Lecture notes: a nanobody against an alpha-macroglobulin receptor-binding domain-containing protein

The target is an alpha-macroglobulin receptor-binding domain-containing protein from the gambiae species complex, and the sequence shown may be one domain of it.
Target sequence: MNIRHRFELDLQKQNTNSNNELRLNVCANYVPSLIDSRSNVALVEVTLPSGYVVDHNPISEQTTENPIQNIRILYGGTSVILYYNSMGSERNCFTVSAYKRFKVALKSPAYVVVYDYYETIRSAIEVYEVDKQYVCEICEEEDCPAECKK
The binder is a nanobody, a single antibody domain that grips mainly with three loops, CDR1 to CDR3. It is numbered sequentially along the chain shown, not by an antibody scheme.
Starting binder sequence: DVQLVESGGGLVQPGGSLRLSCAASGRTFDIFQMGWFRQAPGKAREFVVAILWFADGNDAVSLEGRFTISRDNAKNTVYLQINSLRPEDTAVYYCASAVEPSFLRPLSVSGFDYWGQGTLVTVSS

Folding the sequences together gives this model.
Amino acid sequence: MNIRHRFELDLQKQNTNSNNELRLNVCANYVPSLIDSRSNVALVEVTLPSGYVVDHNPISEQTTENPIQNIRILYGGTSVILYYNSMGSERNCFTVSAYKRFKVALKSPAYVVVYDYYETIRSAIEVYEVDKQYVCEICEEEDCPAECKK
Amino acid sequence: DVQLVESGGGLVQPGGSLRLSCAASGRTFDIFQMGWFRQAPGKAREFVVAILWFADGNDAVSLEGRFTISRDNAKNTVYLQINSLRPEDTAVYYCASAVEPSFLRPLSVSGFDYWGQGTLVTVSS
Repeated sequence: MNIRHRFELDLQKQNTNSNNELRLNVCANYVPSLIDSRSNVALVEVTLPSGYVVDHNPISEQTTENPIQNIRILYGGTSVILYYNSMGSERNCFTVSAYKRFKVALKSPAYVVVYDYYETIRSAIEVYEVDKQYVCEICEEEDCPAECKK
Repeated sequence: DVQLVESGGGLVQPGGSLRLSCAASGRTFDIFQMGWFRQAPGKAREFVVAILWFADGNDAVSLEGRFTISRDNAKNTVYLQINSLRPEDTAVYYCASAVEPSFLRPLSVSGFDYWGQGTLVTVSS
């Protein structure tokens, strides 16, 4: 899924020593306009693939100029929300650490979204670590990643 | 579940100020956001102001600058300060909360899961 409006969002899986370990580097930034150079309050939601839960201390902040203001762990560790007072054109990066708690027959979709809390049309969404065919079987037309639309 | 109780409504003169309170109880530890809505007679419920539970000050979004929200996490309470009151501010004011963000619609009525009973504010000379 590569829908982007006024945000950029890049995901990169990091190498790990174990097939049971997930480390995901997430970087987001706002795309300035003539009207404004920074977003309002920005939220970043990271969901995990099926069977994964976050580690204790799951977030490692990689950039310091615009610090994460708060972190909420949801659903017993399968989703995390990060709060920023705002985002500008600087890169706002962090690493999420998680481990596979349960084996699953099929990988489920996982995503990261960044959005402006006050003007939520300003958002970017990226899907990661899922079988693209599996995602295509369960998504709805508008929500399907571009590679699912033939 | 979260229970919300508003207080502080009443009759005030135009140009005055009023402070409403909303006390939350029940499962309050994970409140994500709280806000105020109002409903004038014959009108739809209207957003007034909201605040992210884990943010301070400048994070509030309001209908106009006359409305400010503040919070006291120790008491699980938010306050709505209404300044420069006008007759069109007459309405029932409702406190609302959510424990999870509503994806892409956090500040609409659908972005809030729990509602108080309301407190009446009347502005008349």

Structures and outcomes alike were computed by a structure prediction model, not measured, and may not reflect real binding.

The starting site combined strand residues of the target (Asn70, Arg72, Ile81, Tyr83, Val113, Tyr115) with loop residues (Val41, Tyr75, Tyr117, Tyr118, Thr120). It was rich in tyrosine and greasy side chains, with one positive charge at Arg72. From CDR1, binder Asp30 and Ile31 made backbone hydrogen bonds to Arg72, and Gln33 hydrogen-bonded to Tyr117. From CDR2, Leu52 and Phe54 packed against the target around Tyr83. From CDR3, Pro101, Phe103, Leu104, Pro106 and Leu107 supplied mostly greasy contacts. Each trial below mutated the incumbent, the best design so far.

Trial 1. Mutations: Phe54→Gln, Phe103→Leu and Pro106→Arg. For this triple variant, the predicted strength of binding shrank, and the incumbent stayed. In the incumbent, binder Phe54 packed on target Asn70, Arg72 and Tyr83, Phe103 on Val113, and Pro106 on Tyr117 and Thr120. The model could not place the variant confidently, so its new contacts are unknown. Losing two aromatic side chains from a greasy interface may have hurt, but the three mutations cannot be separated.

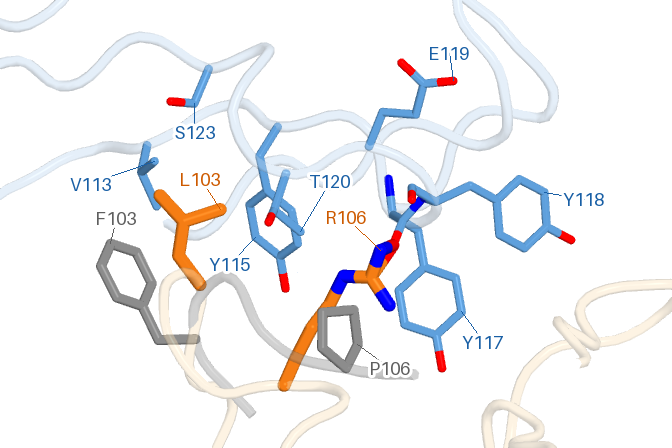
Close-up of Pro106→Arg and Phe103→Leu near target Val113, Tyr115, Tyr117, Tyr118, Glu119, Thr120 and Ser123, with the old side chains gray, the new ones orange and the target's residues blue. In every panel, a dashed line is a polar contact in that particular model; the text goes by what most predictions agree on, which may be fewer bonds.

Trial 2. Mutation: Leu107→Lys, in CDR3. It was expected to raise affinity for the target, and it became the incumbent. Leu107 had packed on target Tyr117 and Tyr118. Lys107 kept the packing on Tyr117 and added a side-chain hydrogen bond to that residue's backbone, perhaps because lysine joins a long chain to a polar end. The whole pose also shifted: binder Phe103 gained a backbone hydrogen bond to Glu45 and packing on Tyr115, while Leu104 lost its contacts with Tyr115 and Thr120. The gain may therefore not be local.

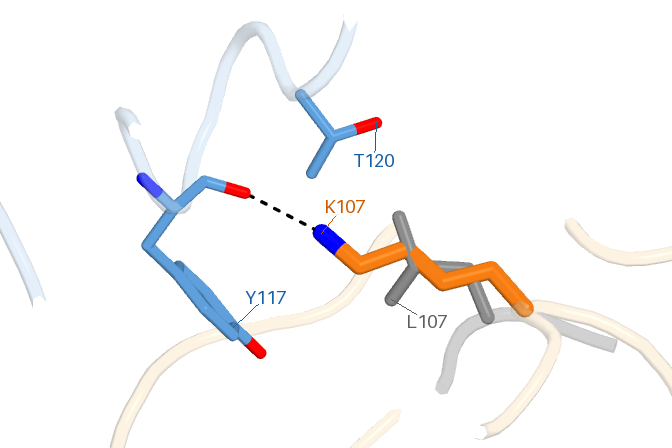
Close-up of Leu107→Lys near target Tyr117 and Thr120, with the old binder laid onto the new pose.

Trial 3. Mutation: Phe103→Gly, in CDR3. It likely made the binder, relative to the incumbent, a much looser one by prediction, and it was dropped. Phe103 had packed on target Val113, Tyr115 and Ser123, with a backbone hydrogen bond to Glu45. No reliable pose came back for the glycine variant. The likely reason is size: glycine has no side chain to fill the space the aromatic ring had occupied.

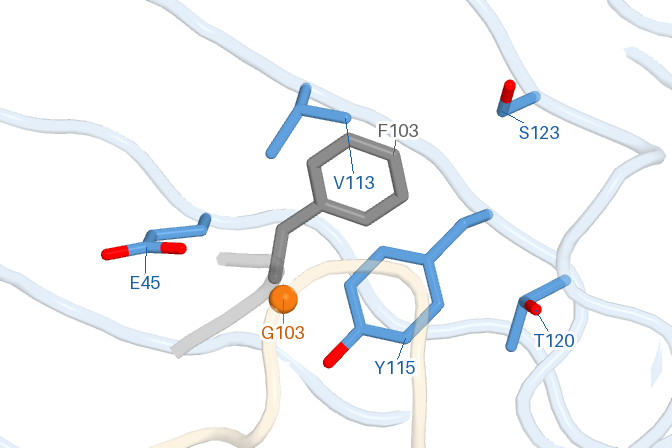
Close-up of Phe103→Gly near target Glu45, Val113, Tyr115, Thr120 and Ser123.

Trial 4. Mutation: Asp30→Arg, in CDR1. The model said that this greatly weakened the interface with the target, so the incumbent was kept. Asp30 had met target Arg72 through a backbone hydrogen bond. The variant's pose was too uncertain to read. Charge offers a plausible explanation, since the mutation set a second positive side chain near Arg72, where the two would repel.

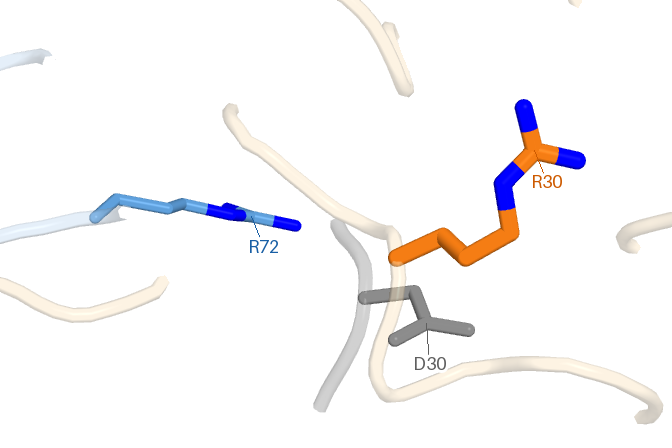
Close-up of Asp30→Arg near target Arg72.

Trial 5. Mutations: Phe29→Asp in CDR1, Phe54→Ile in CDR2 and Pro101→Ile in CDR3. Under this combination, predicted affinity for the target went up, and all three were carried forward. Asp29, like Phe29 before it, made only slight contact with target Arg72. Ile54 kept the packing on Tyr83 and gained a backbone hydrogen bond to Asn70. Pro101 had packed on Leu74 and Ile81; Ile101 made lighter contacts spread over Leu43, Leu74, Tyr75, Ile81 and Tyr115. Elsewhere, binder Leu52 gained a backbone hydrogen bond to Tyr118. The contacts do not show which mutation deserves the credit.

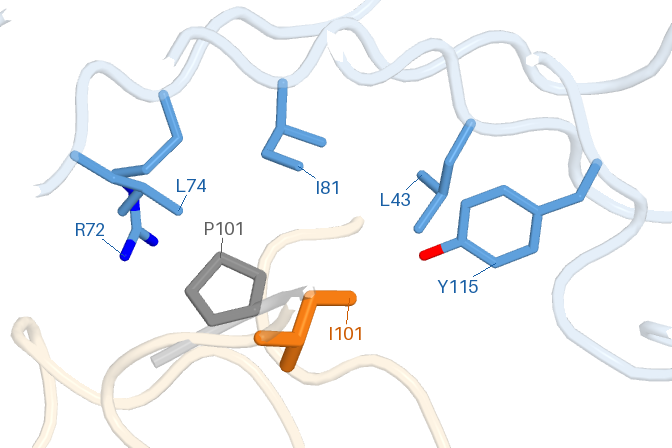
Close-up of Pro101→Ile near target Leu43, Arg72, Leu74, Ile81 and Tyr115.

Trial 6. Entry type: variant. Change: Gln33→Ile, in CDR1. Verdict: strongly destabilizing for binding, by prediction; the incumbent remained. Gln33 had hydrogen-bonded to target Tyr117. The isoleucine variant had no trustworthy pose, but the chemistry is suggestive: a purely greasy side chain cannot make that hydrogen bond.

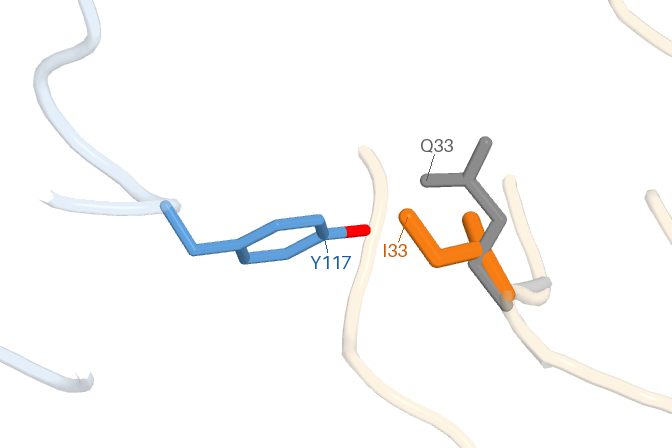
Close-up of Gln33→Ile near target Tyr117, with the variant laid onto the earlier design's pose.

Trial 7. Mutation: Gln33→Glu, at the same CDR1 position. For this variant, the predicted strength of binding grew, and it became the incumbent. Glu33 kept the hydrogen bond to target Tyr117, and its negative charge may have strengthened it. Nearby, binder Glu100 gained a side-chain hydrogen bond to the backbone of Tyr75, and Ile101 gained a backbone hydrogen bond to Tyr75. In exchange, Lys107 lost both its hydrogen bond to and its packing on Tyr117.

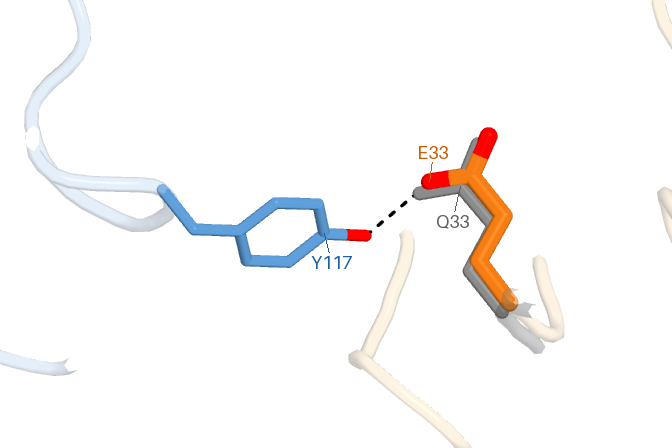
Close-up of Gln33→Glu near target Tyr117.

Trial 8. Mutations: Leu52→Ile and Asp59→Gly in CDR2, with Leu104→Ser in CDR3. Together they were expected to lower affinity for the target, and none was kept. Ile52 still packed on target Val41, Leu43, Tyr83 and Tyr117 but lost the backbone hydrogen bond to Tyr118. Asp59 had only grazed Tyr118, and Gly59 made no lasting contact. Leu104 had packed on Tyr111; Ser104 did not, perhaps because it is smaller and more polar. The share of each mutation is unknown.

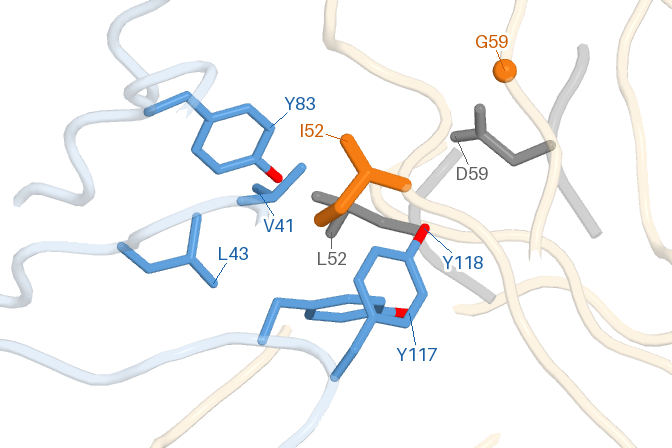
Close-up of Leu52→Ile and Asp59→Gly near target Val41, Leu43, Tyr83, Tyr117 and Tyr118.

Trial 9. Mutation: Ile101→Leu, in CDR3. It likely made the binder, relative to the incumbent, a looser one by prediction, and it was set aside. Ile101 had packed on target Ile81 and made a backbone hydrogen bond to Tyr75. Leu101 touched several residues lightly, among them Leu43, Ile81 and Tyr117, and lost that bond. Binder Glu100 also lost its contacts with Leu74 and Tyr75. As both side chains are greasy, shape probably mattered more than polarity.

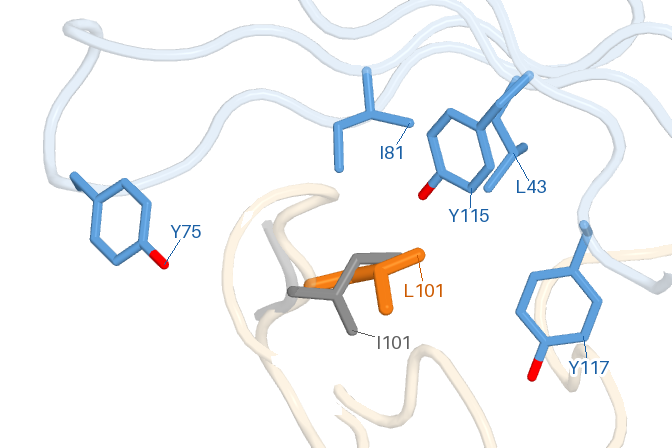
Close-up of Ile101→Leu near target Leu43, Tyr75, Ile81, Tyr115 and Tyr117.

Trial 10. Mutations: Glu33→Met in CDR1, Ile51→Leu in CDR2 and Phe103→Leu in CDR3. The model said that this trio greatly weakened the interface with the target, and the incumbent stood. Glu33 had hydrogen-bonded to target Tyr117, Ile51 had lightly touched Tyr117 and Tyr118, and Phe103 had packed on Val113, Tyr115 and Ser123. The variant's pose was unreliable. Methionine's inability to replace the charged hydrogen bond may have contributed, though no single mutation can be blamed here.

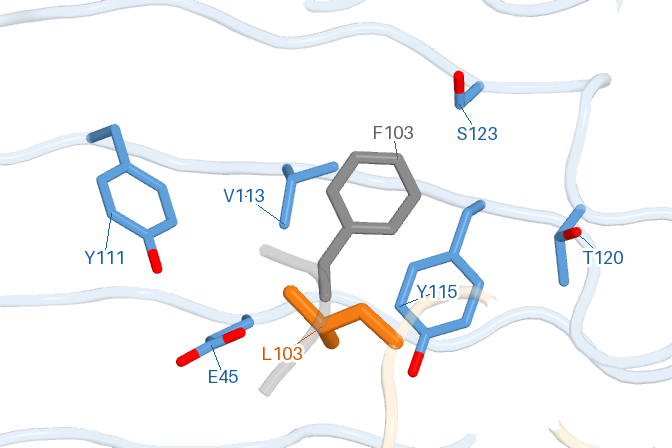
Close-up of Phe103→Leu near target Glu45, Tyr111, Val113, Tyr115, Thr120 and Ser123.

Trial 11. Mutations: Asp29→Ser in CDR1, Ile54→Asp in CDR2 and Lys107→Phe in CDR3. Under this set, predicted affinity for the target went down sharply, and the set was discarded. Ile54 had packed on target Arg72 and Tyr83, whereas Asp29 and Lys107 had made only slight contact, with Arg72 and Tyr117 respectively. No dependable pose emerged. Aspartate is a poor greasy partner for Tyr83, which may be part of the answer, but the mutations came as a group.

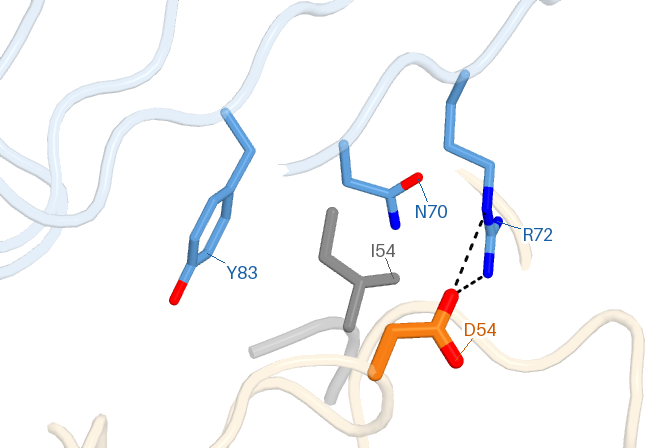
Close-up of Ile54→Asp near target Asn70, Arg72 and Tyr83.

Trial 12. Entry type: variant. Change: Ile101→Pro, in CDR3. Verdict: destabilizing for binding, by prediction; the incumbent held. Pro101 packed on target Leu74 and Ile81, but the backbone hydrogen bond to Tyr75 was gone. Binder Phe32 also lost its packing on Arg72 and Leu74, and Leu52 its backbone hydrogen bond to Tyr118. Proline's rigid ring may simply have suited this spot less well than isoleucine's branched chain.

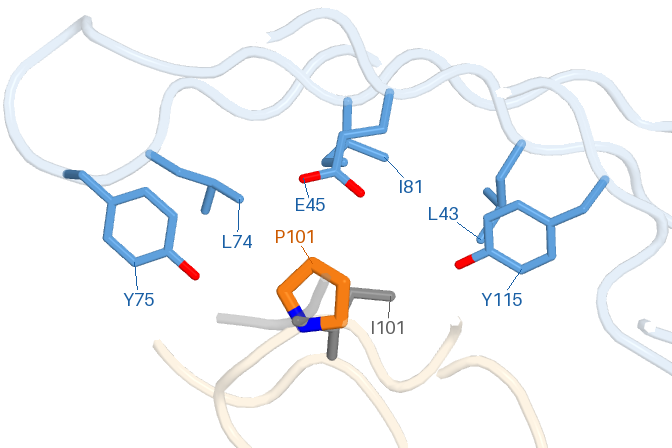
Close-up of Ile101→Pro near target Leu43, Glu45, Leu74, Tyr75, Ile81 and Tyr115.

Trial 13. Mutation: Ile101→Glu, again in CDR3. For this variant, the predicted strength of binding shrank greatly, and it was rejected. Glu101 still packed on target Ile81 and gained a hydrogen bond to Tyr115, but lost the backbone hydrogen bond to Tyr75. The new bond evidently did not compensate in the prediction, probably because a charge is costly among greasy neighbors such as Ile81.

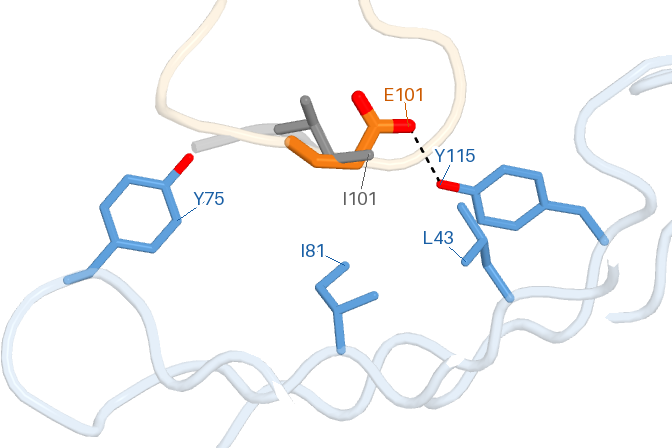
Close-up of Ile101→Glu near target Leu43, Tyr75, Ile81 and Tyr115.

Trial 14. Mutations: Leu52→Gly and Asp56→Ser in CDR2, with Phe103→Trp in CDR3. Together they were expected to lower affinity for the target by a large margin, and the incumbent was retained. Leu52 had packed on target Val41, Leu43, Tyr83 and Tyr117, Asp56 had only brushed Tyr83, and Phe103 had packed on Val113, Tyr115 and Ser123. The pose could not be trusted. Glycine's lack of a side chain would remove Leu52's packing, a likely but unproven contributor.

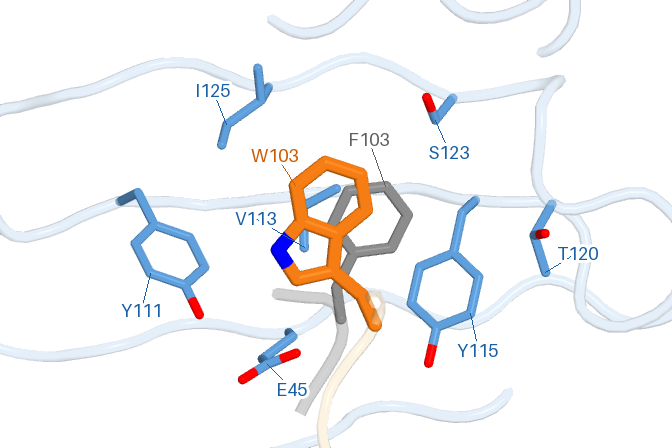
Close-up of Phe103→Trp near target Glu45, Tyr111, Val113, Tyr115, Thr120, Ser123 and Ile125.

Trial 15. Mutations: Phe32→Leu in CDR1, with Phe103→Arg and Leu104→Met in CDR3. They likely made the binder, relative to the incumbent, a looser one by prediction, and none was adopted. Leu32 kept its packing on target Arg72 and Leu74 but lost Leu43 and Ile81. Arg103 formed a salt bridge with Glu45 and still packed on Tyr115, but gave up Val113 and Ser123. Met104 lost Leu104's contact with Tyr111. The new charge pairing may not have repaid the lost greasy packing, though the effects remain entangled.

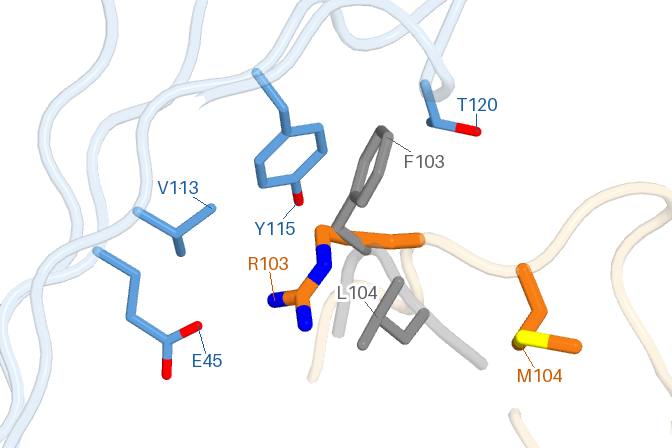
Close-up of Phe103→Arg and Leu104→Met near target Glu45, Val113, Tyr115 and Thr120, with the old binder laid onto the new pose.

Trial 16. Mutation: Ile54→Tyr, in CDR2. The model said that this weakened the interface with the target, so Ile54 stayed. Tyr54 still packed on target Tyr83 but no longer on Arg72. Neighboring Ala55 lost its packing on Tyr83, and Leu52 its backbone hydrogen bond to Tyr118. The larger side chain may have disturbed its surroundings.

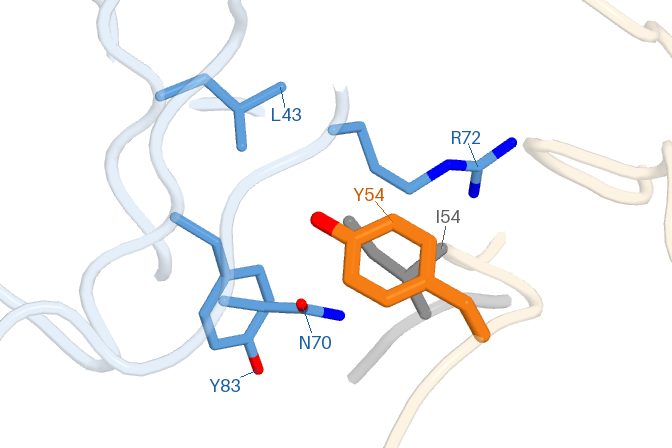
Close-up of Ile54→Tyr near target Leu43, Asn70, Arg72 and Tyr83.

Trial 17. Mutation: Phe103→Leu, this time alone. Under it, predicted affinity for the target went down sharply, and Phe103 was kept. Leu103 still packed on target Val113 and Tyr115, and now on Thr120, but lost Ser123 and the backbone hydrogen bond to Glu45. Leucine is greasy but smaller and not aromatic, which probably made it an inadequate substitute.

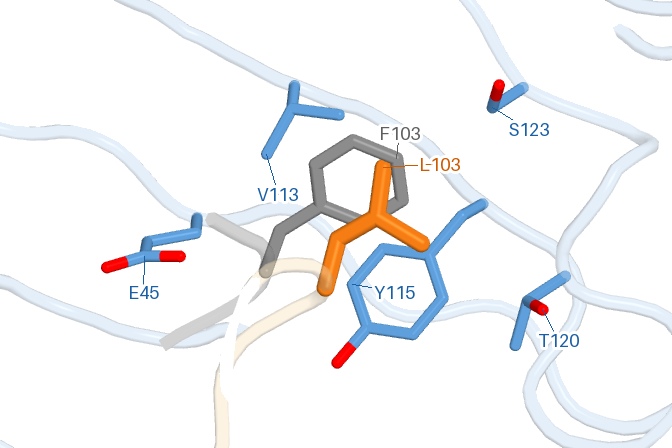
Close-up of Phe103→Leu near target Glu45, Val113, Tyr115, Thr120 and Ser123.

Trial 18. Entry type: variant. Change: Pro106→Leu, in CDR3. Verdict: stabilizing for binding, by prediction; it became the incumbent. Pro106 had made no lasting contact in the incumbent, whereas Leu106 packed on target Tyr115 and Thr120, plausibly because its longer greasy side chain could reach them. Binder Glu33 and Ile101 also gained packing on Tyr117, although Ile101 gave up its backbone hydrogen bond to Tyr75.

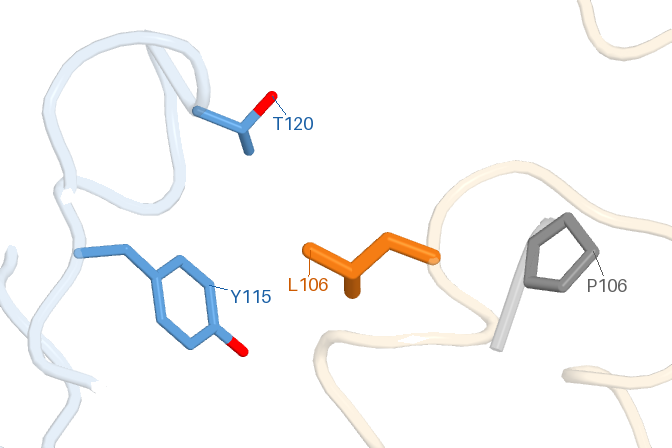
Close-up of Pro106→Leu near target Tyr115 and Thr120.

This last incumbent was the best design overall, predicted to be far better than the start. It carried Phe29→Asp, Gln33→Glu, Phe54→Ile, Pro101→Ile, Pro106→Leu and Leu107→Lys.
Final binder sequence: DVQLVESGGGLVQPGGSLRLSCAASGRTDDIFEMGWFRQAPGKAREFVVAILWIADGNDAVSLEGRFTISRDNAKNTVYLQINSLRPEDTAVYYCASAVEISFLRLKSVSGFDYWGQGTLVTVSS

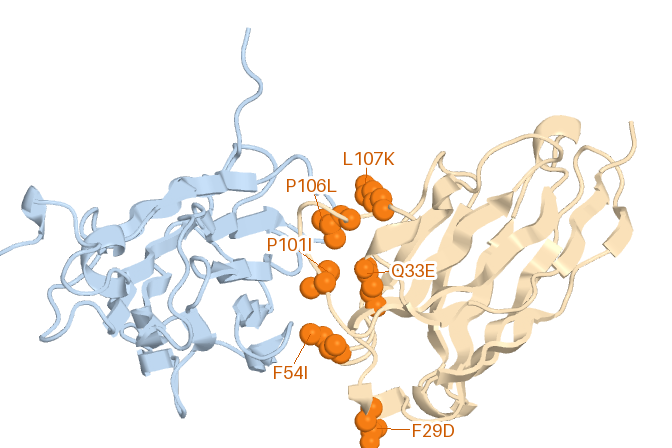
The whole final complex, with the target pale blue, the binder pale orange and the side chains that differ from the start shown as orange spheres.

What this target wants from a binder, as far as the predictions go, is a greasy CDR3 flanked by a few well-placed polar groups. Position 103 favored phenylalanine, set against target Val113, Tyr115 and Ser123: glycine and leucine each failed badly alone, while arginine and tryptophan appeared only in losing combinations. Position 101 favored isoleucine near Ile81; leucine, proline and glutamate were each worse alone, glutamate most of all. Position 106 favored leucine, which reached Tyr115 and Thr120.

In CDR1, position 33 favored a side chain that can hydrogen-bond to target Tyr117, with glutamate ahead of glutamine and isoleucine far behind. Position 30 should not carry a positive charge beside Arg72. In CDR2, position 54 favored isoleucine over tyrosine against Arg72 and Tyr83, though its advantage over the original phenylalanine was never isolated. Leu52, packed on Val41, Tyr83 and Tyr117, looks worth keeping, but it was changed only alongside other residues.

Lysine at position 107 helped when introduced, yet its contacts with Tyr117 later faded, so its role is less certain. The broader caution is that a new hydrogen bond or salt bridge did not rescue a variant that gave up well-fitted greasy packing.